# Minibinder mutations against GrpE

The target was Protein GrpE from Lactobacillales.

Target sequence: MSEEVLHEKVSYIVDKVEDIESLITRRLLEDKAKNSLIEELKQYLIYRQDLDKGEKFAPFMKQILQVIDRIESSEEKSDLLISIAEELLQILSMNGLQVIDNSGMIDPSMHEVVNTVAVTDEQSENNIVEVLQKGYLLNNRVLRPSKVIIAK

Starting binder sequence: SEEERELERRIREIMEGLSPETRRQAEEMRRFAEAQGGPARRLFLRILLLLVLAMAEMERQARS

Here is the predicted structure of the unmutated complex.
């Protein structure tokens, strides 16, 4: 076999290997794009399932919150009631419930103003001065707003 | 499971002592909890036990 014939055969094989590498790379990029789309669809389905679960469970959670509200508004809270409310809130928070932050200024998307009081030297207009009923988020959506009194 | 049956028994016992209105509310929640399957059922039964204990304690305080 002449040296020229061997060189041509090696060059041909190298070219074919490069072609195969290019094809494999293109298929991997296509598979990666499909996998990325599949992951986006999975995240959307998880989001839809959480939304559907929130809607399904919302009546039950609202009843739980009613009981918690009664415990928190009681003038005499036994150690038993305090412990129950704390455990209920812990369980709910592990399952997507968050207490709405009631510090600082009103956020109309999260707070419902039910009354106003006159501003003082120490308070800014529209600051929350009292929380009458705690509001909650479920899976980052407002389940119910906080009922507040603000400075005006 | 044995834990779930014990939870259900305790819940029923506590519910028998509730006022009729409170018992009706607890019964609605009980039907929801019992309709769940798998681990969710146990979770909601634990929540319901805590709820009926709180309801009973608040009714006891109102009588004192």

All structures and binding effects described here were predicted by computation, and none was measured.

## Trial 1: Q25R, E28S and M29L

Together, Q25R, E28S and M29L lowered predicted affinity relative to the starting design. Arg25 put a positive charge near the target's Arg70, and Ser28 lost Glu28's hydrogen bond to target Gln63. Leu29 still met target Phe60 and Gln63, but binder Met58 lost contact with target Ile71. Charge repulsion may have contributed, although no mutation was isolated.

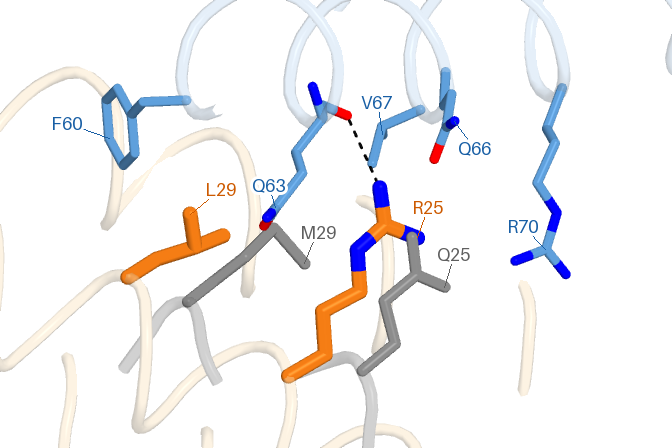
M29L and Q25R beside target Phe60, Gln63, Gln66, Val67 and Arg70, with old side chains gray, new ones orange and target residues blue. These views use one predicted model apiece and draw its polar contacts as dashes; the description keeps to bonds found in a majority of the models.

## Trial 2: L50H

The L50H mutation compromised predicted affinity. Like leucine, His50 lay against target Glu87 and Leu88, and it added a hydrogen bond to Glu87. That bond probably did not repay the cost of placing a polar ring beside a hydrophobic surface.

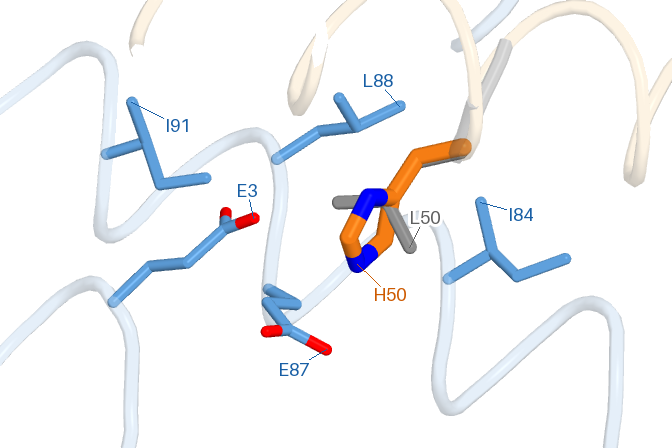
L50H with target Ile84, Glu87, Leu88 and Ile91.

## Trial 3: E28D

Benchmarked against the current lead, still the starting design, E28D ranked about equally for predicted binding. The shorter aspartate only grazed target Gln63, losing the hydrogen bond, which suggested that this bond contributed little.

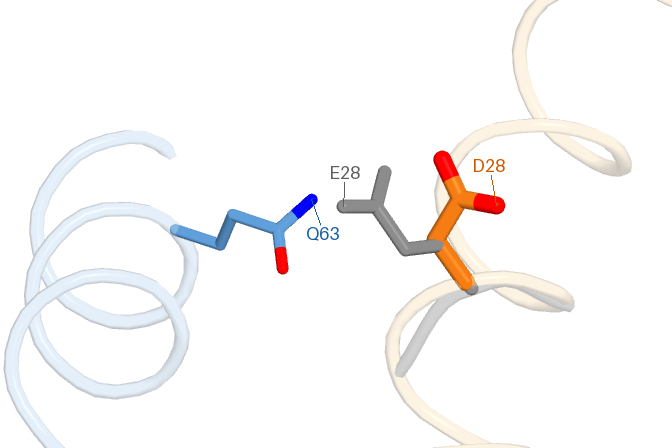
E28D beside target Gln63.

## Trial 4: Q25E, E57Y and M58N

Predicted binding after Q25E, E57Y and M58N was greatly reduced. The binder could not be placed reliably, so its new contacts were unknown. Gln25 had been peripheral, whereas Glu57 had hydrogen-bonded to target Ser78 and rested on Leu80 and Leu81. Met58 had covered target Arg70, Ile71 and Leu81, a largely hydrophobic patch that asparagine would probably suit poorly.

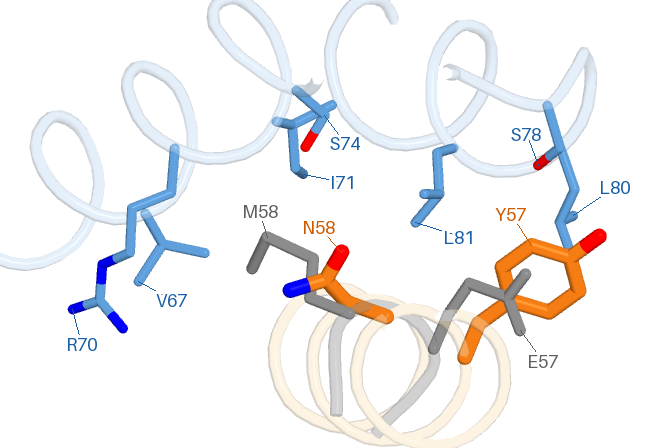
E57Y and M58N with target Arg70, Ile71, Ser78, Leu80 and Leu81.

## Trial 5: L43F

With L43F in place, predicted binding was about the same as for the current lead. Phenylalanine settled against target Ile91 and Asn95, which leucine had scarcely reached, but the extra contact brought no evident benefit.

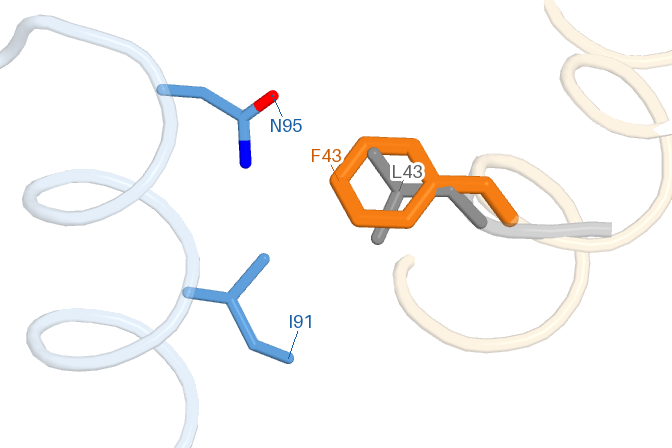
L43F beside target Ile91 and Asn95.

## Trial 6: F44A, L53I and M58L

With F44A, L53I and M58L, all in its third helix, the binder was predicted to bind more tightly and became the current lead. Ala44 gave up most of phenylalanine's contact with target Phe57 and Phe60. Ile53 engaged target Leu80 and Ile84, where leucine had only brushed Ile84. Leu58 retained methionine's target partners, Arg70, Ile71 and Leu81, and binder Gln61 gained a hydrogen bond to target Ser74. The helix may have seated better, but no single mutation could be credited.

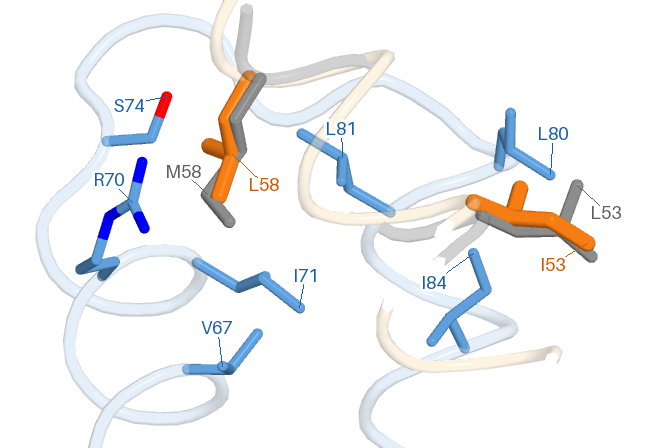
M58L and L53I with target Arg70, Ile71, Ser74, Leu80, Leu81 and Ile84.

## Trial 7: L58P

In this binder, L58P sharply lowered predicted affinity. Pro58 lost leucine's hold on target Arg70, Ile71 and Leu81, and the binder moved. Its Gln61 also lost hydrogen bonds to target Ser74 and the Glu76 backbone. Proline lacks a backbone amide hydrogen, so it probably disturbed the helix as well.

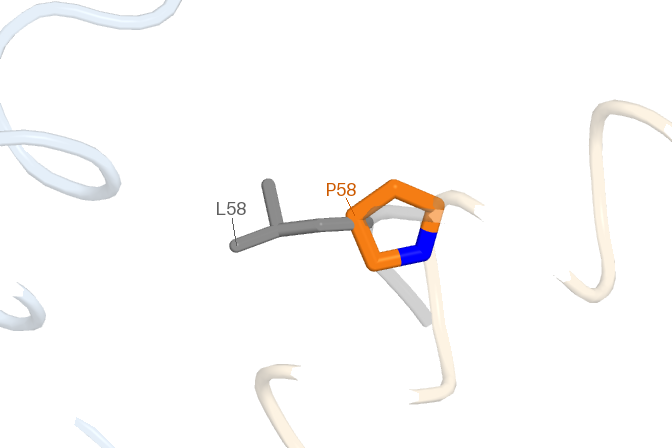
L58P, with the old binder laid onto the new pose and no target residue close enough to draw.

## Trial 8: L43W

The L43W mutation left predicted affinity essentially intact. Where leucine had just reached target Ile91, tryptophan pressed against Phe57, Phe60 and Ile91, and the binder shifted. As with phenylalanine, a larger contact here gave no advantage.

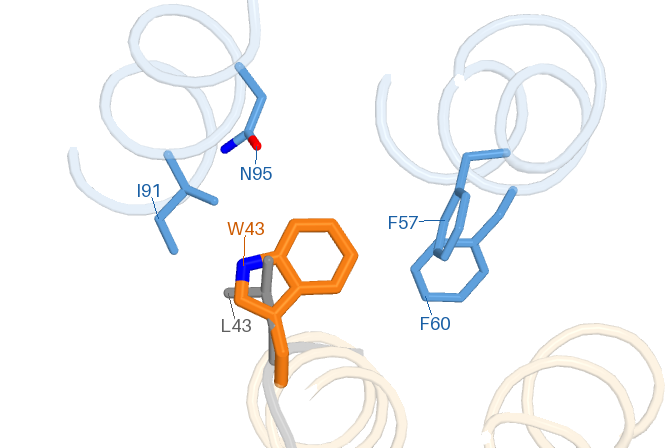
L43W with target Phe57, Phe60, Ile91 and Asn95.

## Trial 9: F32Y, L51E and I53V

Against the current lead, the variant with F32Y, L51E and I53V ranked far lower for predicted binding. Tyr32 kept target Phe57 and Phe60 and added Lys56, while Val53 kept target Leu80 and Ile84. Leu51 had contacted target Ile64 and Val67; Glu51 instead lay against Ile64 and Leu88. Binder Leu58 also lost target Ile71. Burying a carboxylate among hydrophobic residues was the likeliest cause, though it was not tested alone.

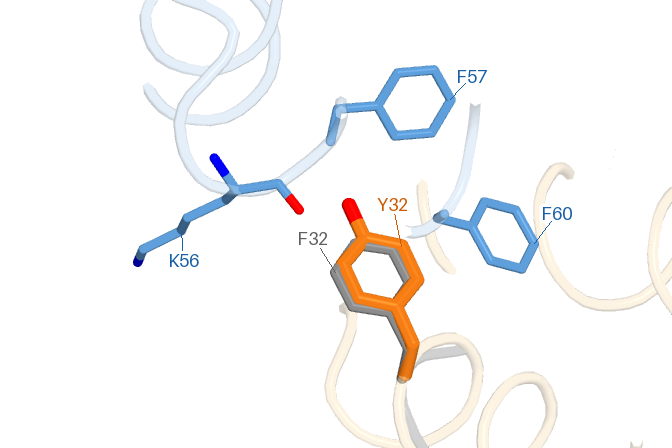
F32Y with target Lys56, Phe57 and Phe60, the old binder laid onto the new pose.

## Trial 10: M55Y

Binding after M55Y was computed to be much weaker. Methionine had skimmed target Val67 and Arg70, whereas tyrosine leaned on Val67 and the binder changed position. The rigid ring may have been too bulky for the original arrangement.

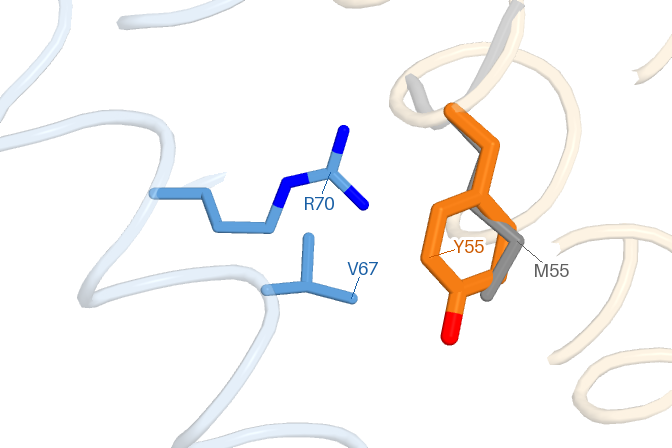
M55Y with target Val67 and Arg70, the old binder laid onto the new pose.

## Trial 11: M29L

With M29L in place, predicted binding was far weaker than for the current lead. Both side chains reached from the second helix to target Phe60 and Gln63, so the contacts did not explain the loss. Methionine's flexible, unbranched shape may have fitted better, and this mutation may also have contributed in trial 1.

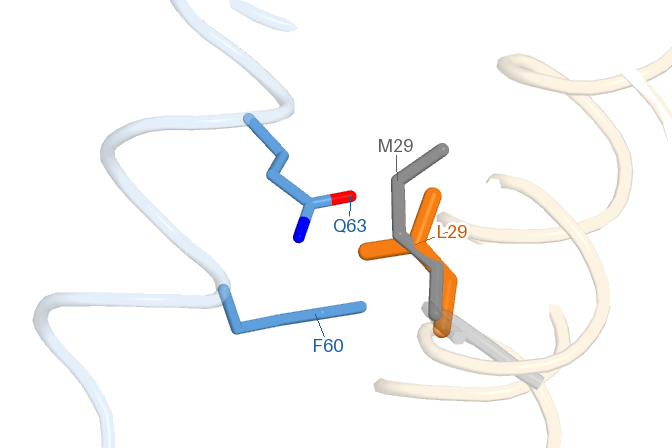
M29L beside target Phe60 and Gln63.

## Trial 12: M55T

With M55T, the modelled binder appeared to bind less tightly. Threonine, like methionine, made only glancing contact with target Val67 and Arg70, yet the binder shifted. One possible reason was that a short, beta-branched residue supported the helix less well.

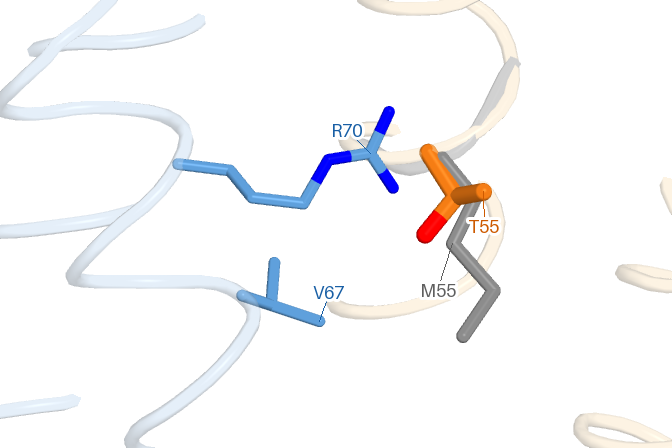
M55T with target Val67 and Arg70, the old binder laid onto the new pose.

## Trial 13: L51A

In this binder, L51A raised predicted affinity, and the variant became the current lead. Alanine hardly reached target Ile64 and Val67, against which leucine had rested. Elsewhere, binder Ala54 gained contact with target Ile71, and binder Gln36 formed a hydrogen bond to target Lys56. Removing bulk may have let the helices settle closer, without the charge that glutamate had introduced.

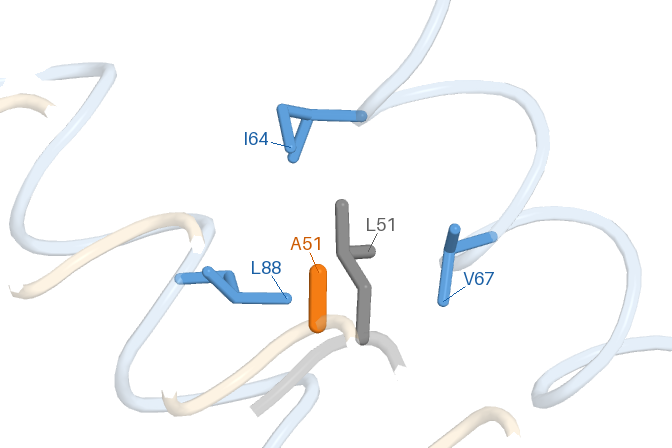
L51A with target Ile64, Val67 and Leu88.

## Trial 14: I53V

The I53V mutation spared predicted affinity. Valine preserved the contact with target Ile84, so isoleucine's extra carbon seemed dispensable. The current lead kept Ile53.

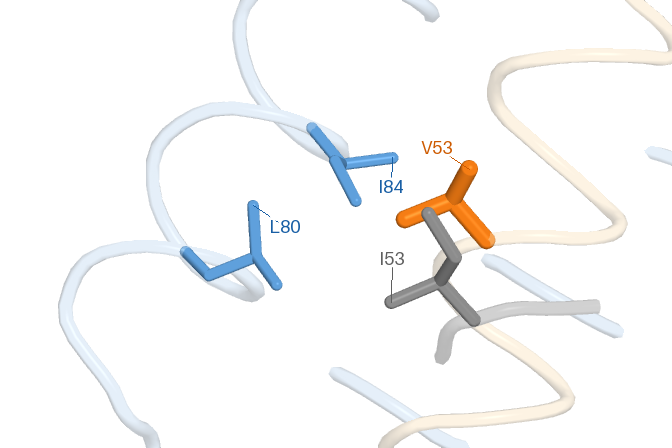
I53V beside target Leu80 and Ile84.

## Trial 15: F32L

Compared with the current lead, F32L ranked about equally for predicted binding. Phenylalanine had covered target Lys56, Phe57 and Phe60, whereas leucine met Pro59 and Phe60. Binder Met29 traded target Phe60 for Val67, and binder Ala33 picked up Phe60. Binder Gln36 moved its hydrogen bond to the backbone of target Lys56, while binder Glu28 lost its bond to target Gln63. These exchanges apparently balanced out.

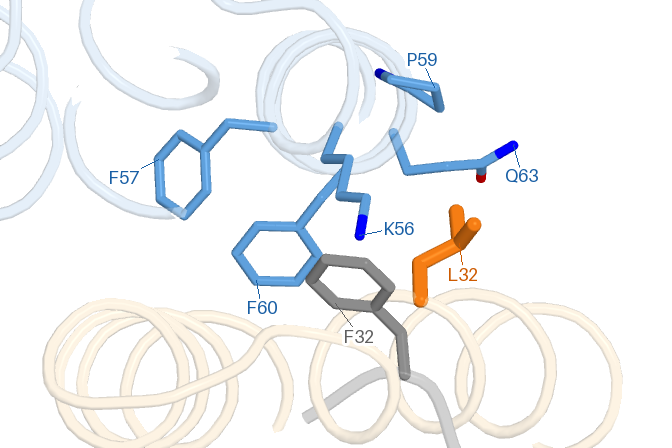
F32L with target Lys56, Phe57, Pro59, Phe60 and Gln63.

## Trial 16: F32W, A40M and I53L

Predicted binding after F32W, A40M and I53L was essentially unchanged. Trp32 kept phenylalanine's partners, Met40 engaged target Lys53 and Phe57 where alanine had only grazed Phe57, and Leu53 loosened the contact with target Ile84. Binder Glu57 and Gln61 gained hydrogen bonds to target Ser78, the latter to its backbone. However, Gln61 lost target Ser74, and binder Gln36 lost target Phe57. Gains and losses may have cancelled.

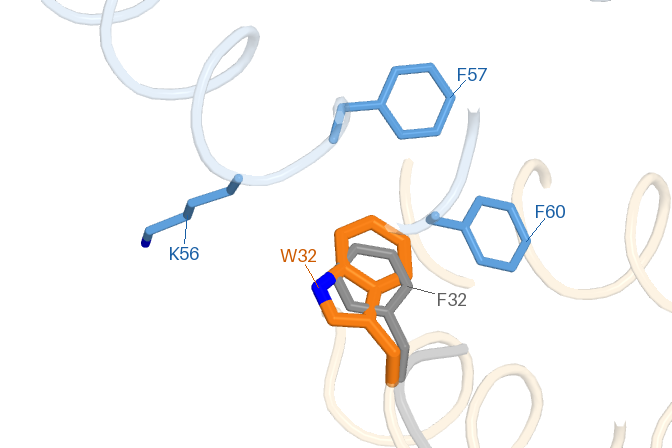
F32W with target Lys56, Phe57 and Phe60.

## Trial 17: Q36I, I53E and M55Q

With Q36I, I53E and M55Q in place, predicted binding roughly matched the current lead. In the binder's loop, Ile36 replaced the hydrogen bond to target Lys56 with packing across Lys56, Phe57 and Phe60. Glu53 largely released target Ile84, while Gln55, unbranched like methionine, stayed on target Val67. Binder Met29 exchanged target Phe60 for Val67, binder Phe32 exchanged target Phe57 for Pro59 and Gln63, and binder Glu28 lost its hydrogen bond. The interface seemed able to absorb these changes together.

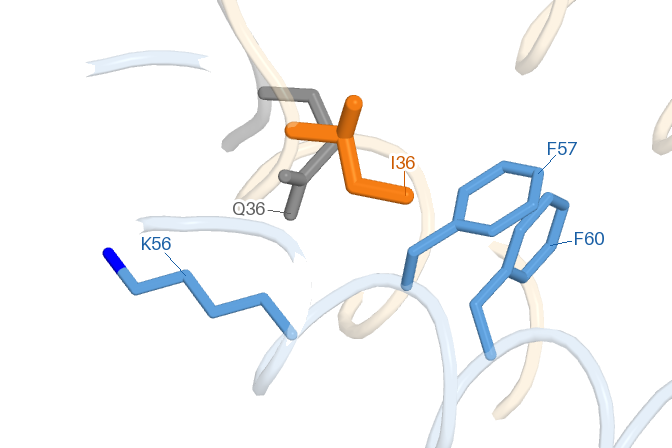
Q36I with target Lys56, Phe57 and Phe60, the old binder laid onto the new pose.

## Final design: F44A, L51A, L53I and M58L

The best design came from trial 13 and also carried the mutations of trial 6. Its predicted binding ranked far above that of the start, and its interface was modelled with confidence.

Final binder sequence: SEEERELERRIREIMEGLSPETRRQAEEMRRFAEAQGGPARRLALRILLLAVIAMAELERQARS

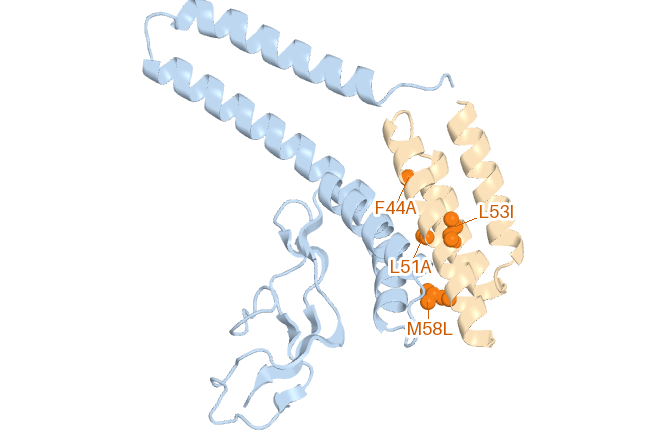
The final complex, with the target pale blue, the binder pale orange and side chains that differ from the start as orange spheres.

## What the predictions favored

The predictions favored a hydrophobic third helix lying along the target's helical surface. Binder Ile47 met target Phe60, Ile64, Leu88 and Ile91; Leu50 met target Ile84, Glu87 and Leu88; Ala54 met target Ile71 and Ile84; and Leu58 met target Arg70, Ile71 and Leu81. From the second helix, binder Met29 and Phe32 covered target Phe60. Binder Gln25, Glu28, Gln36 and Gln61 added hydrogen bonds, though those of Glu28 and Gln36 appeared expendable.

The preferred binder side chains were methionine at 29, leucine at 50, a small alanine at 51, a flexible, unbranched residue at 55 and a helix-compatible hydrophobic residue at 58. Alanine at 44 was supported only in combination, while positions 32, 43 and 53 tolerated several side chains. The predictions argued against leucine at 29, histidine at 50, tyrosine or threonine at 55 and proline at 58. Combined mutations also cast suspicion on arginine at 25, glutamate at 51 and asparagine at 58. Overall, a close hydrophobic fit appeared to matter more than added bulk.